A leucine in a loop, followed by a serine and a lysine, marked one side of the binding site on the target, a pyridoxamine 5'-phosphate oxidase N-terminal domain-containing protein from an Acidobacteriota bacterium. The starting design was an 81-residue helical minibinder. All structures and effects described here were computed, and none was confirmed by experiment.

Target sequence: MKNIYKEYFAFMKKAKSVYISSVDENTKPEISYSPCVVDDEKNVYILVSDLSKRTSSLVQGRNVSLMFIEPEDQCEDLYVRIRLIFECSTKQIERKTEKWNEQIPVFLDKFGDIINILKSLRDFKMFCFSPVSGSYVKGFGKAYTIEGGALDQISHVNFSTNQKM

Starting binder sequence: SRVYSKAEIEFLFKANAVRQDYRGGKLSAREAQKALYALLDEYKDKISDDVLSLLAALIANPDDNVEDKFDEAVEEAKAQS

Computed backbone of the complex, before any changes:
Amino acid sequence: MKNIYKEYFAFMKKAKSVYISSVDENTKPEISYSPCVVDDEKNVYILVSDLSKRTSSLVQGRNVSLMFIEPEDQCEDLYVRIRLIFECSTKQIERKTEKWNEQIPVFLDKFGDIINILKSLRDFKMFCFSPVSGSYVKGFGKAYTIEGGALDQISHVNFSTNQKM
Amino acid sequence: SRVYSKAEIEFLFKANAVRQDYRGGKLSAREAQKALYALLDEYKDKISDDVLSLLAALIANPDDNVEDKFDEAVEEAKAQS
């Protein structure tokens, strides 16, 4: 299971973007996408404008599900496409804090000079998604749950919904 | 309604023209992105932040609300030009 831990962590750290699922104030599902930064504690950071309708839900601290997924054009069999899904808590990262100052250079390195513009615009907010639990699929019969405070309690998932005695 | 400066009107019209050229097939996605990034850089010190943010949000976090707010600004700028 330590190999699965290292593998999913490497997979999410290579990612430059993430799919984000949440619900709005009317309990309607929302799905979106954002460029992201991942830290060594598996926190996921995004920059998003107040002009976007999803930002209201994030400011209210609504939890999200995140998906990191293998590019479709690099996958030979889409039924076993590599993917990592996390249930996350949500927190806004305020400007001029230690965390903001740590993550902006990482965004700059990853995404370039656009970040210099976004960081100067006060409607752009940073959110941190902290995984609580998750699942990782890497192939047929290779599905795992991810739990624990360090997200290192990994269990293989049986595909049978009914085990015979 | 907001009153736009001459530079802000120019910015909004230029950005909208790039959007329409992309939708009409005159620009590829990459050409449109490059043009919009150049407009952000050119105007960042010439216009107010709230107007600059309309395009920045459209690039970084496009959704219907962002599109609507950008379109509203363009229509307001047309009425003032």
């Amino acid at each position: 299971m330590k190999n699965i831990y290292k593998e999913y962590f490497a997979f999410m750290k290579k990612a430059k973007s993430v799919y984000i699922s949440s619900v709005d104030e009317n309990t309607k599902p929302e799905i979106s996408y954002s460029p992201c930064v991942v830290d060594d504690e598996k926190n996921v950071y995004i920059l998003v404008s107040d002009l976007s309708k999803r930002t209201s839900s994030l400011v209210q601290g609504r939890n999200v599900s995140l998906m990191f997924i293998e590019p479709e054009d690099q996958c030979e069999d889409l039924y076993v496409r590599i993917r990592l899904i996390f249930e996350c808590s949500t927190k806004q990262i305020e400007r001029k804090t230690e965390k903001w100052n740590e993550q902006i250079p990482v965004f700059l390195d990853k995404f370039g000079d656009i970040i210099n513009i976004l960081k100067s615009l006060r409607d752009f907010k940073m959110f941190c998604f902290s995984p609580v639990s998750g699942s990782y699929v890497k192939g047929f019969g290779k599905a795992y749950t991810i739990e624990g405070g360090a997200l290192d309690q990994i269990s293989h998932v049986n595909f049978s919904t009914n085990q015979k005695m | 309604s907001r009153v736009y400066s001459k530079a802000e009107i120019e910015f909004l019209f230029k950005a909208n023209a790039v959007r329409q050229d992309y939708r009409g097939g005159k620009l590829s996605a990459r050409e449109a992105q490059k043009a919009l990034y150049a407009l952000l850089d050119e105007y960042k010190d010439k216009i107010s932040d709230d107007v600059l943010s309309l395009l920045a949000a459209l690039i970084a976090n496009p959704d219907d609300n962002v599109e609507d707010k950008f379109d509203e600004a363009v229509e307001e700028a047309k009425a003032q030009s």

That leucine, the target's Leu51, lay against binder residues Ala57, Val66 and Lys69. Binder helix 3 also covered target Leu121 and Phe124, while Tyr37 and Leu40 of helix 2 met target Ile114 and Ile117. Binder Asn61, Asp63 and Asn65 made hydrogen bonds along the target's 49–53 segment. Each round mutated the baseline, meaning the best binder so far, and was judged against it.

In round 1, when Ala57 to Gln and Asn61 to Gly were introduced, predicted recognition of the target deteriorated sharply. Ala57 had rested on target Leu51, and Asn61 had lain against target Val48 while hydrogen bonding to the backbone of Ser49. The variant could not be placed reliably on the target. Crowding by glutamine and loss of the asparagine side chain were both plausible causes, but they could not be separated.

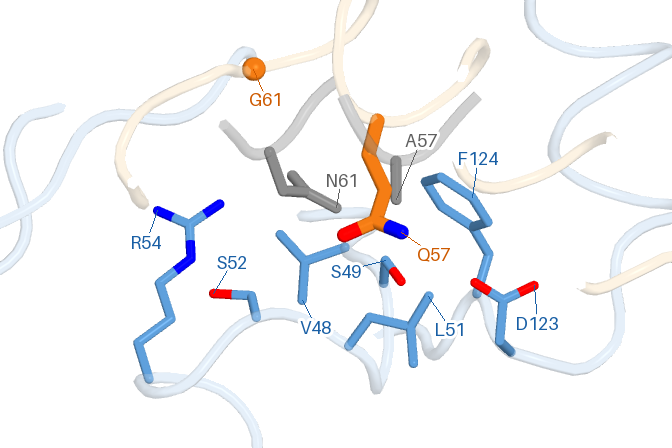
Ala57 to Gln and Asn61 to Gly near target Val48, Ser49 and Leu51, with old side chains in gray, new ones in orange and target residues in blue. Throughout, dashed lines are the polar contacts of just the one model drawn; some don't hold up in repeat predictions, and the text doesn't count them.

Round 2 combined Asp49 to Asn, Asn61 to Asp and Asn65 to Tyr, and binding was expected to decrease. Asn49 stayed on target Leu121. Asp61 kept its contacts with target Val48 and Ser49 and added a salt bridge to Arg54. Tyr65 leaned on target Lys53 but gave up the hydrogen bond to the Leu51 backbone. The new charge pair therefore did not ensure a net gain, perhaps because charged groups are costly to strip of water.

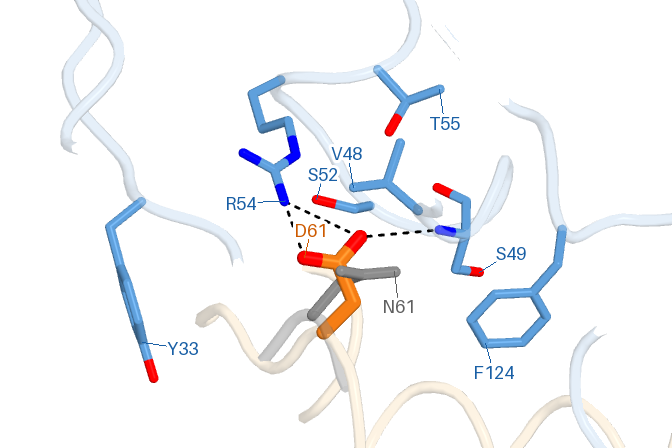
Asn61 to Asp beside target Val48, Ser49 and Arg54.

For Tyr37 to Trp, Ala57 to Glu and Asn65 to Lys in round 3, the modelled consequence was a large loss. The original residues had touched target Ile114, the Leu51 side chain and the Leu51 backbone, respectively. No trustworthy complex emerged, so the new contacts were unknown. A carboxylate beside the nonpolar Leu51 was one suspect among the mutations.

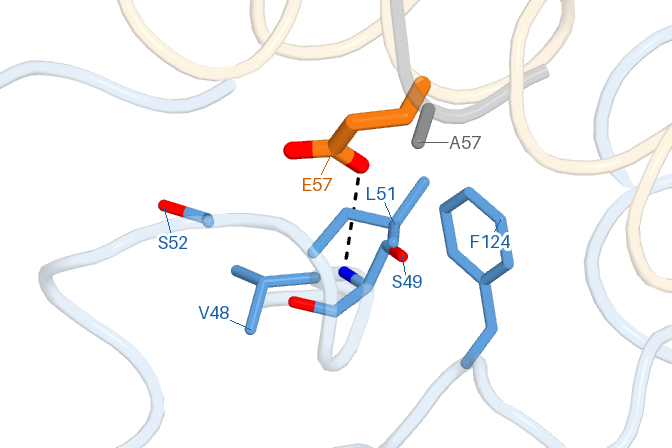
Ala57 to Glu with target Ser49, Leu51 and Phe124.

When Tyr37 to Glu and Ala57 to Ile entered the baseline in round 4, predicted binding declined. Glu37 still met target Ile114, although with a charged side chain. Ile57 reached beyond target Leu51 to Ser49 and Phe124, and binder Ile59 and Lys69 gained contacts. However, binder Asn61, Asp63 and Asn65 lost their hydrogen bonds to the target backbone, which suggested that the added bulk had shifted the polar edge out of register.

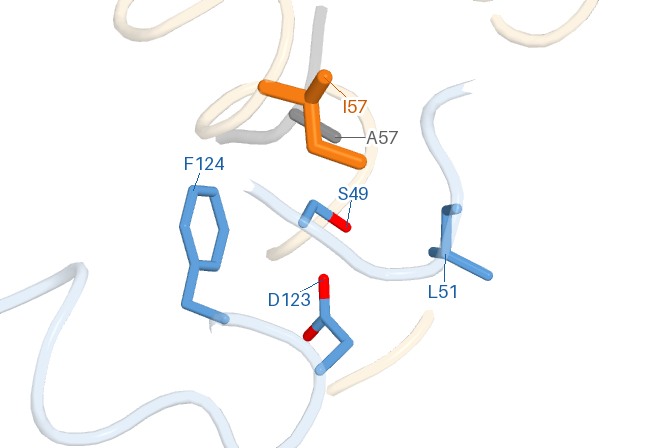
Ala57 to Ile among target Ser49, Leu51 and Phe124.

The computed outcome for Leu54 to Trp with Ala57 to Val, in round 5, was far weaker binding. Leu54 had only grazed target Leu51, whereas Ala57 had sat directly on it. With both enlarged, no dependable binding arrangement was found. Helix 3 may have had too little room opposite the leucine, although neither mutation could be blamed alone.

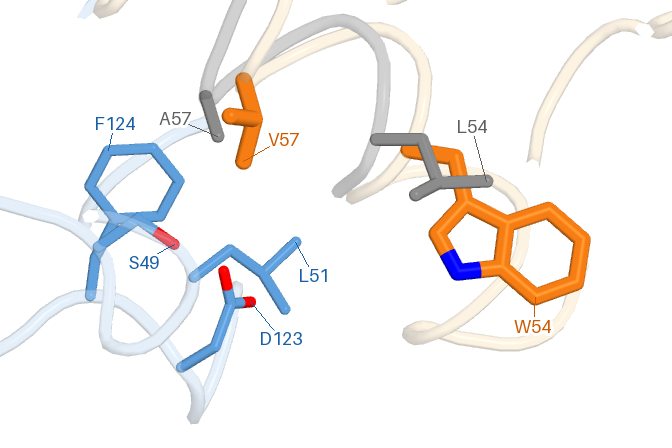
Ala57 to Val and Leu54 to Trp around target Leu51.

The Val66 to Thr variant of round 6 was predicted to bind better and became the baseline. Threonine, in helix 4, retained valine's contacts with target Leu51 and Ser52. Binder Asn61 gained packing on target Ser52 and binder Asp63 on Lys53, while binder Lys69 left Leu51. Threonine has valine's shape with a hydroxyl in place of one methyl, which probably suited this boundary between nonpolar and polar surface.

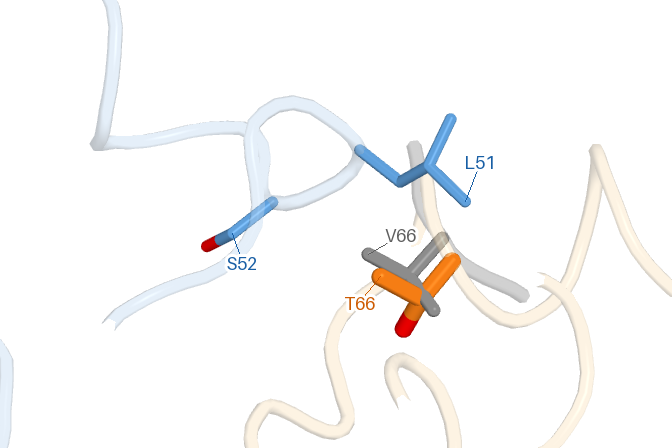
Val66 to Thr against target Leu51 and Ser52.

With Tyr37 to Leu and Asp64 to Glu in round 7, predicted recognition improved, and both were carried forward. Leu37 replaced the aromatic ring on target Ile114 with a compact aliphatic group. Asp64 had lacked a stable partner, but glutamate, one methylene longer, formed a salt bridge with target Lys53. Both changes were chemically reasonable, and this round could not divide the credit.

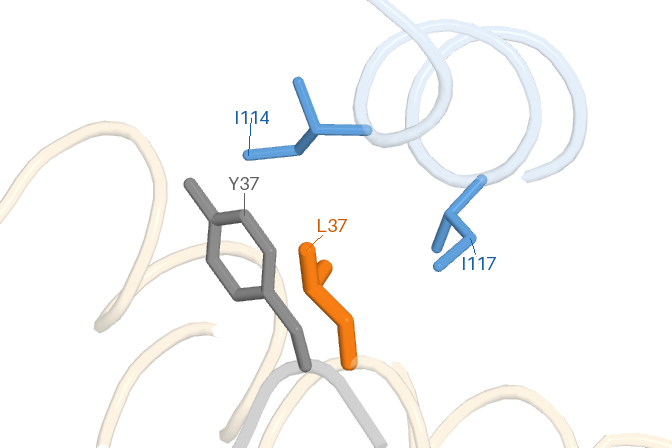
Tyr37 to Leu next to target Ile114 and Ile117.

Once Leu40 to Gln and Ala57 to Met were made in round 8, binding was expected to fall steeply. Leu40 had covered target Ile117 and Ala57 had met target Leu51, but the variant's position on the target was too uncertain to read. It had made one hydrophobic contact residue polar and lengthened another, and either might have been disruptive.

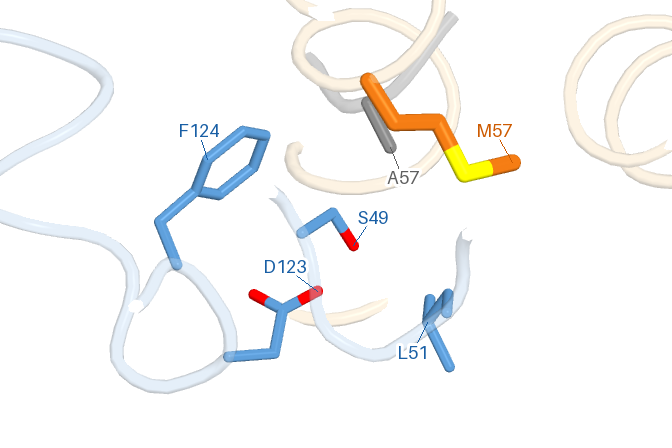
Ala57 to Met near target Leu51 and Phe124.

Asp41 to Val, in round 9, made essentially no difference to predicted complex formation and was not retained. The aspartate in helix 2 had no persistent target contact, and valine merely brushed target Ile117. So glancing a contact probably buried too little surface to matter.

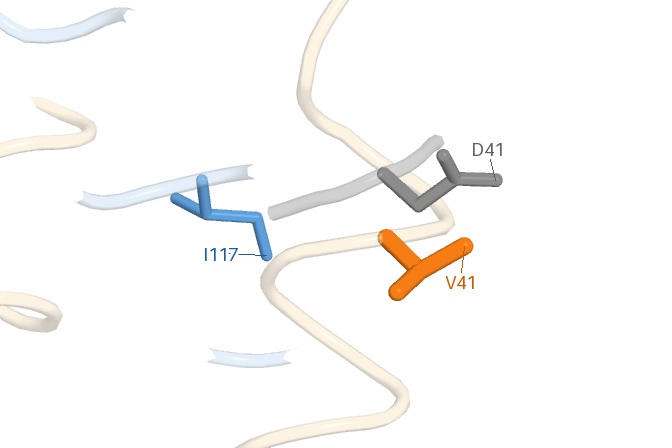
Asp41 to Val with target Ile117.

When Ser53 to Val, Leu54 to Val and Ala60 to Val were introduced in round 10, modelled binding declined. Binder Ser53 had hydrogen bonded to target Asp123, whereas valine only packed against it and against target Leu51 and Leu121. Val54 remained marginal, and Val60 added target Ile114 to the alanine's contacts with Leu118 and Phe124. The extra packing may not have repaid the cost of leaving a carboxylate without its hydroxyl partner.

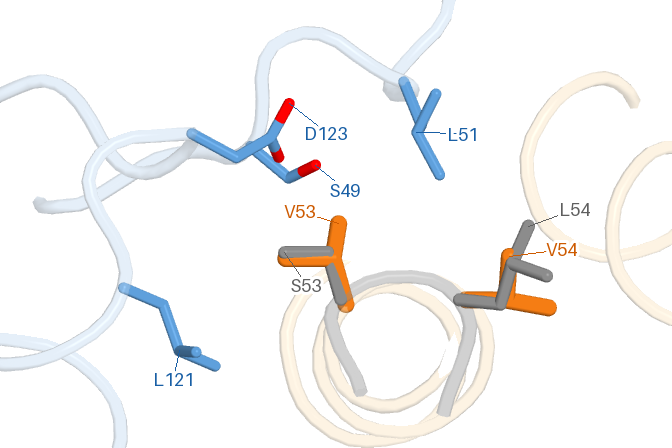
Ser53 to Val and Leu54 to Val near target Leu51, Leu121 and Asp123.

For Ser53 to Val, Asn65 to Phe and Thr66 to Phe in round 11, the predicted outcome was a large loss. Val53 again lacked the hydrogen bond to target Asp123. Phe65 abandoned target Lys53, on which Asn65 had by then been resting, and Phe66 kept target Leu51 but lost Ser52. Binder Ala57 also left Leu51, and binder Asn61 and Asp63 lost hydrogen bonds to target Ser49 and Ser52. The aromatic rings may have pried the binder away from the loop.

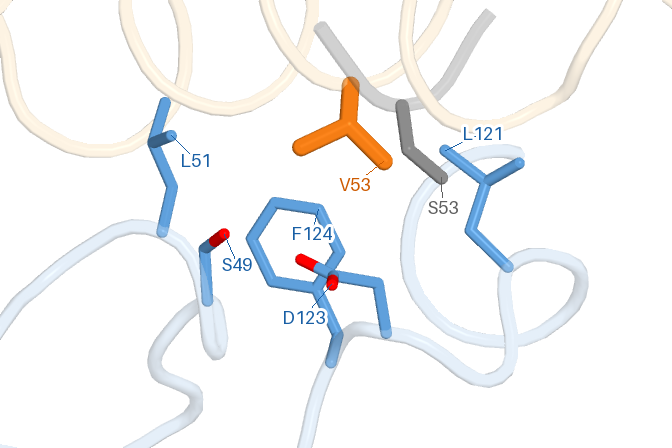
Ser53 to Val beside target Leu121 and Asp123.

The Ala57 to Glu variant of round 12 was computed to bind far worse. The alanine's contact with target Leu51 gave way to a complex that could not be modelled with confidence. Here the mutation stood alone, so it was sufficient for the loss. Since nonpolar replacements had also appeared only in poorer variants, limited space was a likelier common explanation than charge alone.

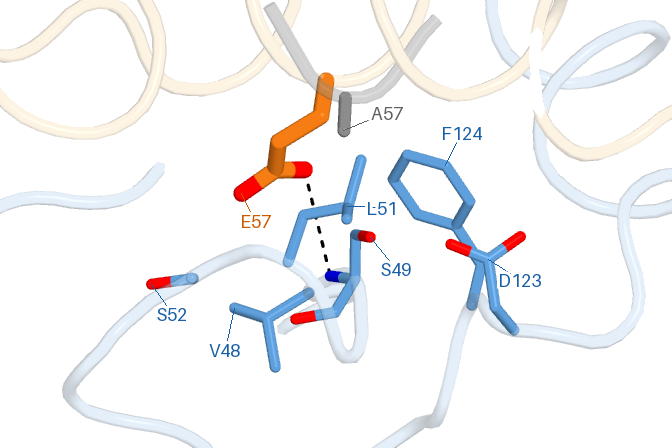
Ala57 to Glu with target Ser49, Leu51 and Ser52.

With Leu54 to Asn in round 13, predicted recognition continued essentially unaltered, and the baseline stood. Both side chains only skimmed target Leu51. Tolerance of a polar residue suggested that this position lay at the rim and contributed little hydrophobic packing.

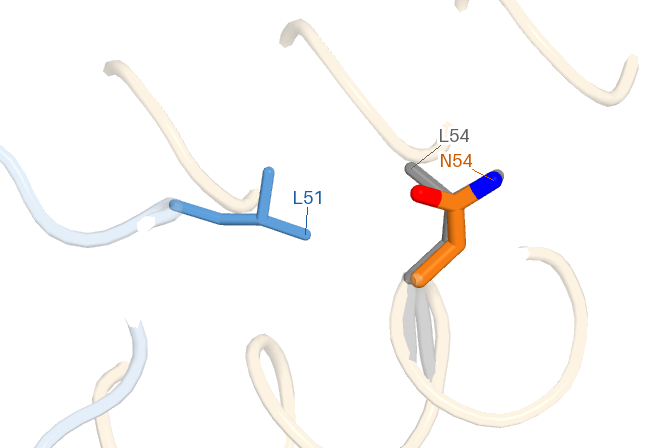
Leu54 to Asn near target Leu51.

Once Leu36 to Phe, Asp41 to Val and Asp45 to Gly were combined in round 14, binding was expected to increase, and all were carried forward. Positions 36 and 45 had no lasting target contact before or after, and Val41 again just grazed target Ile117. Binder Leu37, however, gained a contact with target Asp113. Because Val41 alone had been neutral, the gain appeared to need Phe36, Gly45 or both. Direct contacts did not explain it, although a subtle resettling of helix 2 was possible.

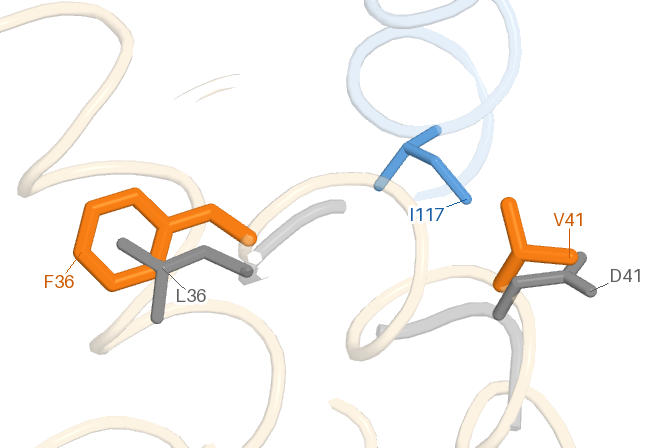
Asp41 to Val and Leu36 to Phe, shown with target Ile117.

For Leu37 to Lys and Lys44 to Arg in round 15, the modelled consequence was a loss. Lys37 kept target Ile114 but lost Asp113, despite their opposite charges. Lys44 had hardly reached target Ser120 and Leu121, whereas arginine lay on Ile117 and hydrogen bonded to Ser120 and the Asn116 backbone. Meanwhile, binder Leu52 came off target Leu121. The new peripheral bonds apparently did not offset poorer hydrophobic packing.

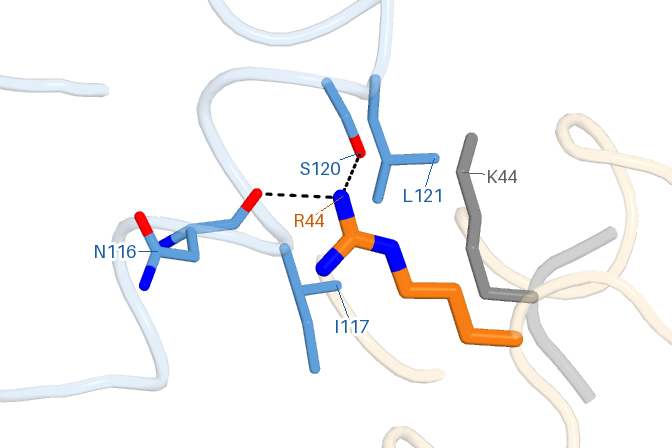
Lys44 to Arg alongside target Asn116, Ile117 and Ser120.

When Ala57 to Phe and Glu64 to Gln were introduced in round 16, predicted binding declined sharply. Phe57 spread from target Leu51 onto Ser49 and Ser52. Binder Asn61 lost target Val48 and its hydrogen bond to Ser49, and binder Asp63 lost its hydrogen bond to Ser52. The neutral Gln64 no longer engaged target Lys53. As in round 4, bulk at position 57 coincided with disruption of the polar edge, here compounded by a missing salt bridge.

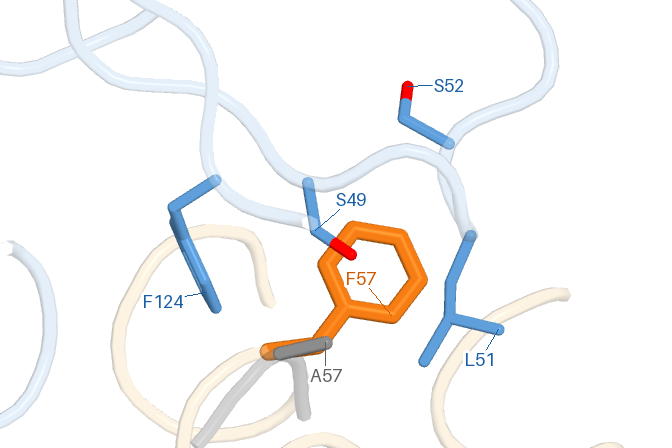
Ala57 to Phe against target Ser49, Leu51 and Ser52.

In round 17, the computed outcome for Leu37 to Tyr, a return to the starting residue, was a loss. Tyrosine touched target Asp113 and Ile114 just as leucine had, so the contacts offered no explanation. The single mutation nevertheless showed that leucine was preferred in this background, possibly for a closer fit against the isoleucine.

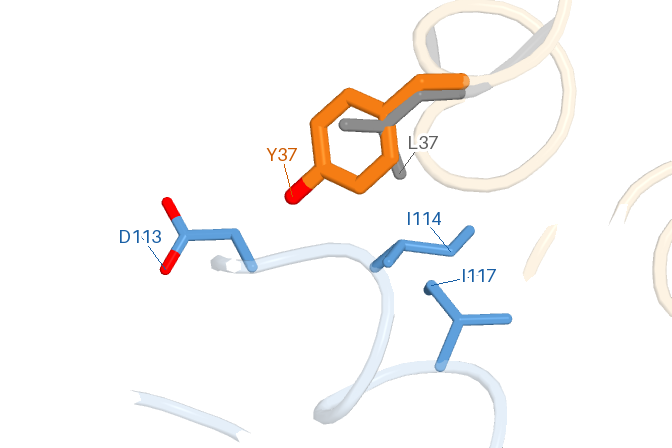
Leu37 to Tyr with target Asp113, Ile114 and Ile117.

The best design overall came from round 14 and carried Leu36 to Phe, Tyr37 to Leu, Asp41 to Val, Asp45 to Gly, Asp64 to Glu and Val66 to Thr. It was predicted to bind far better than the starting design, with a confidently modelled interface.

Final binder sequence: SRVYSKAEIEFLFKANAVRQDYRGGKLSAREAQKAFLALLVEYKGKISDDVLSLLAALIANPDENTEDKFDEAVEEAKAQS

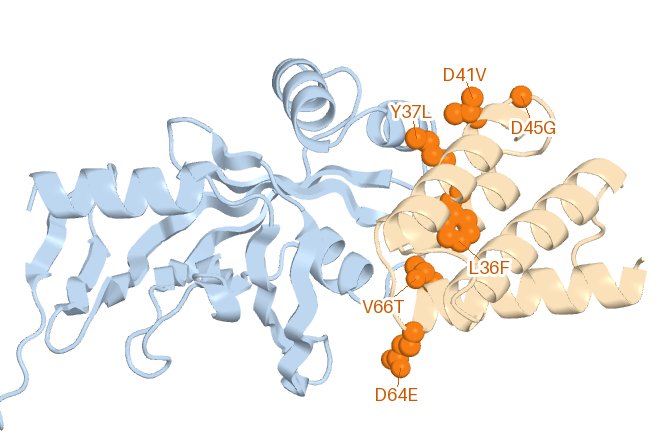
The whole final complex, with the target in pale blue, the binder in pale orange and side chains that differ from the start as orange spheres.

Taken together, the predictions favored compact nonpolar side chains over the target's hydrophobic patch: binder Leu37 and Ile59 on Ile114, Leu40 on Ile117, Leu52 on Leu121, and Ala56 and Ala60 on Phe124. Opposite target Leu51 they favored alanine at binder position 57, with the small, partly polar Thr66 spanning Leu51 and Ser52. The preferred designs also kept matched polar partners: binder Ser53 for target Asp123, Asn61 for the backbone of Leu47 and Ser49, Asp63 for Ser52 and Lys53, and Glu64 for the charge of Lys53. Binder positions 41 and 54 tolerated the single changes tried. The predictions argued against enlarging position 57, placing aromatic or charged residues at 37, or putting aromatic rings at 65 and 66, although much of that evidence came from combined mutations. Extra contacts were generally disfavored when they came at the expense of existing hydrogen bonds or hydrophobic packing.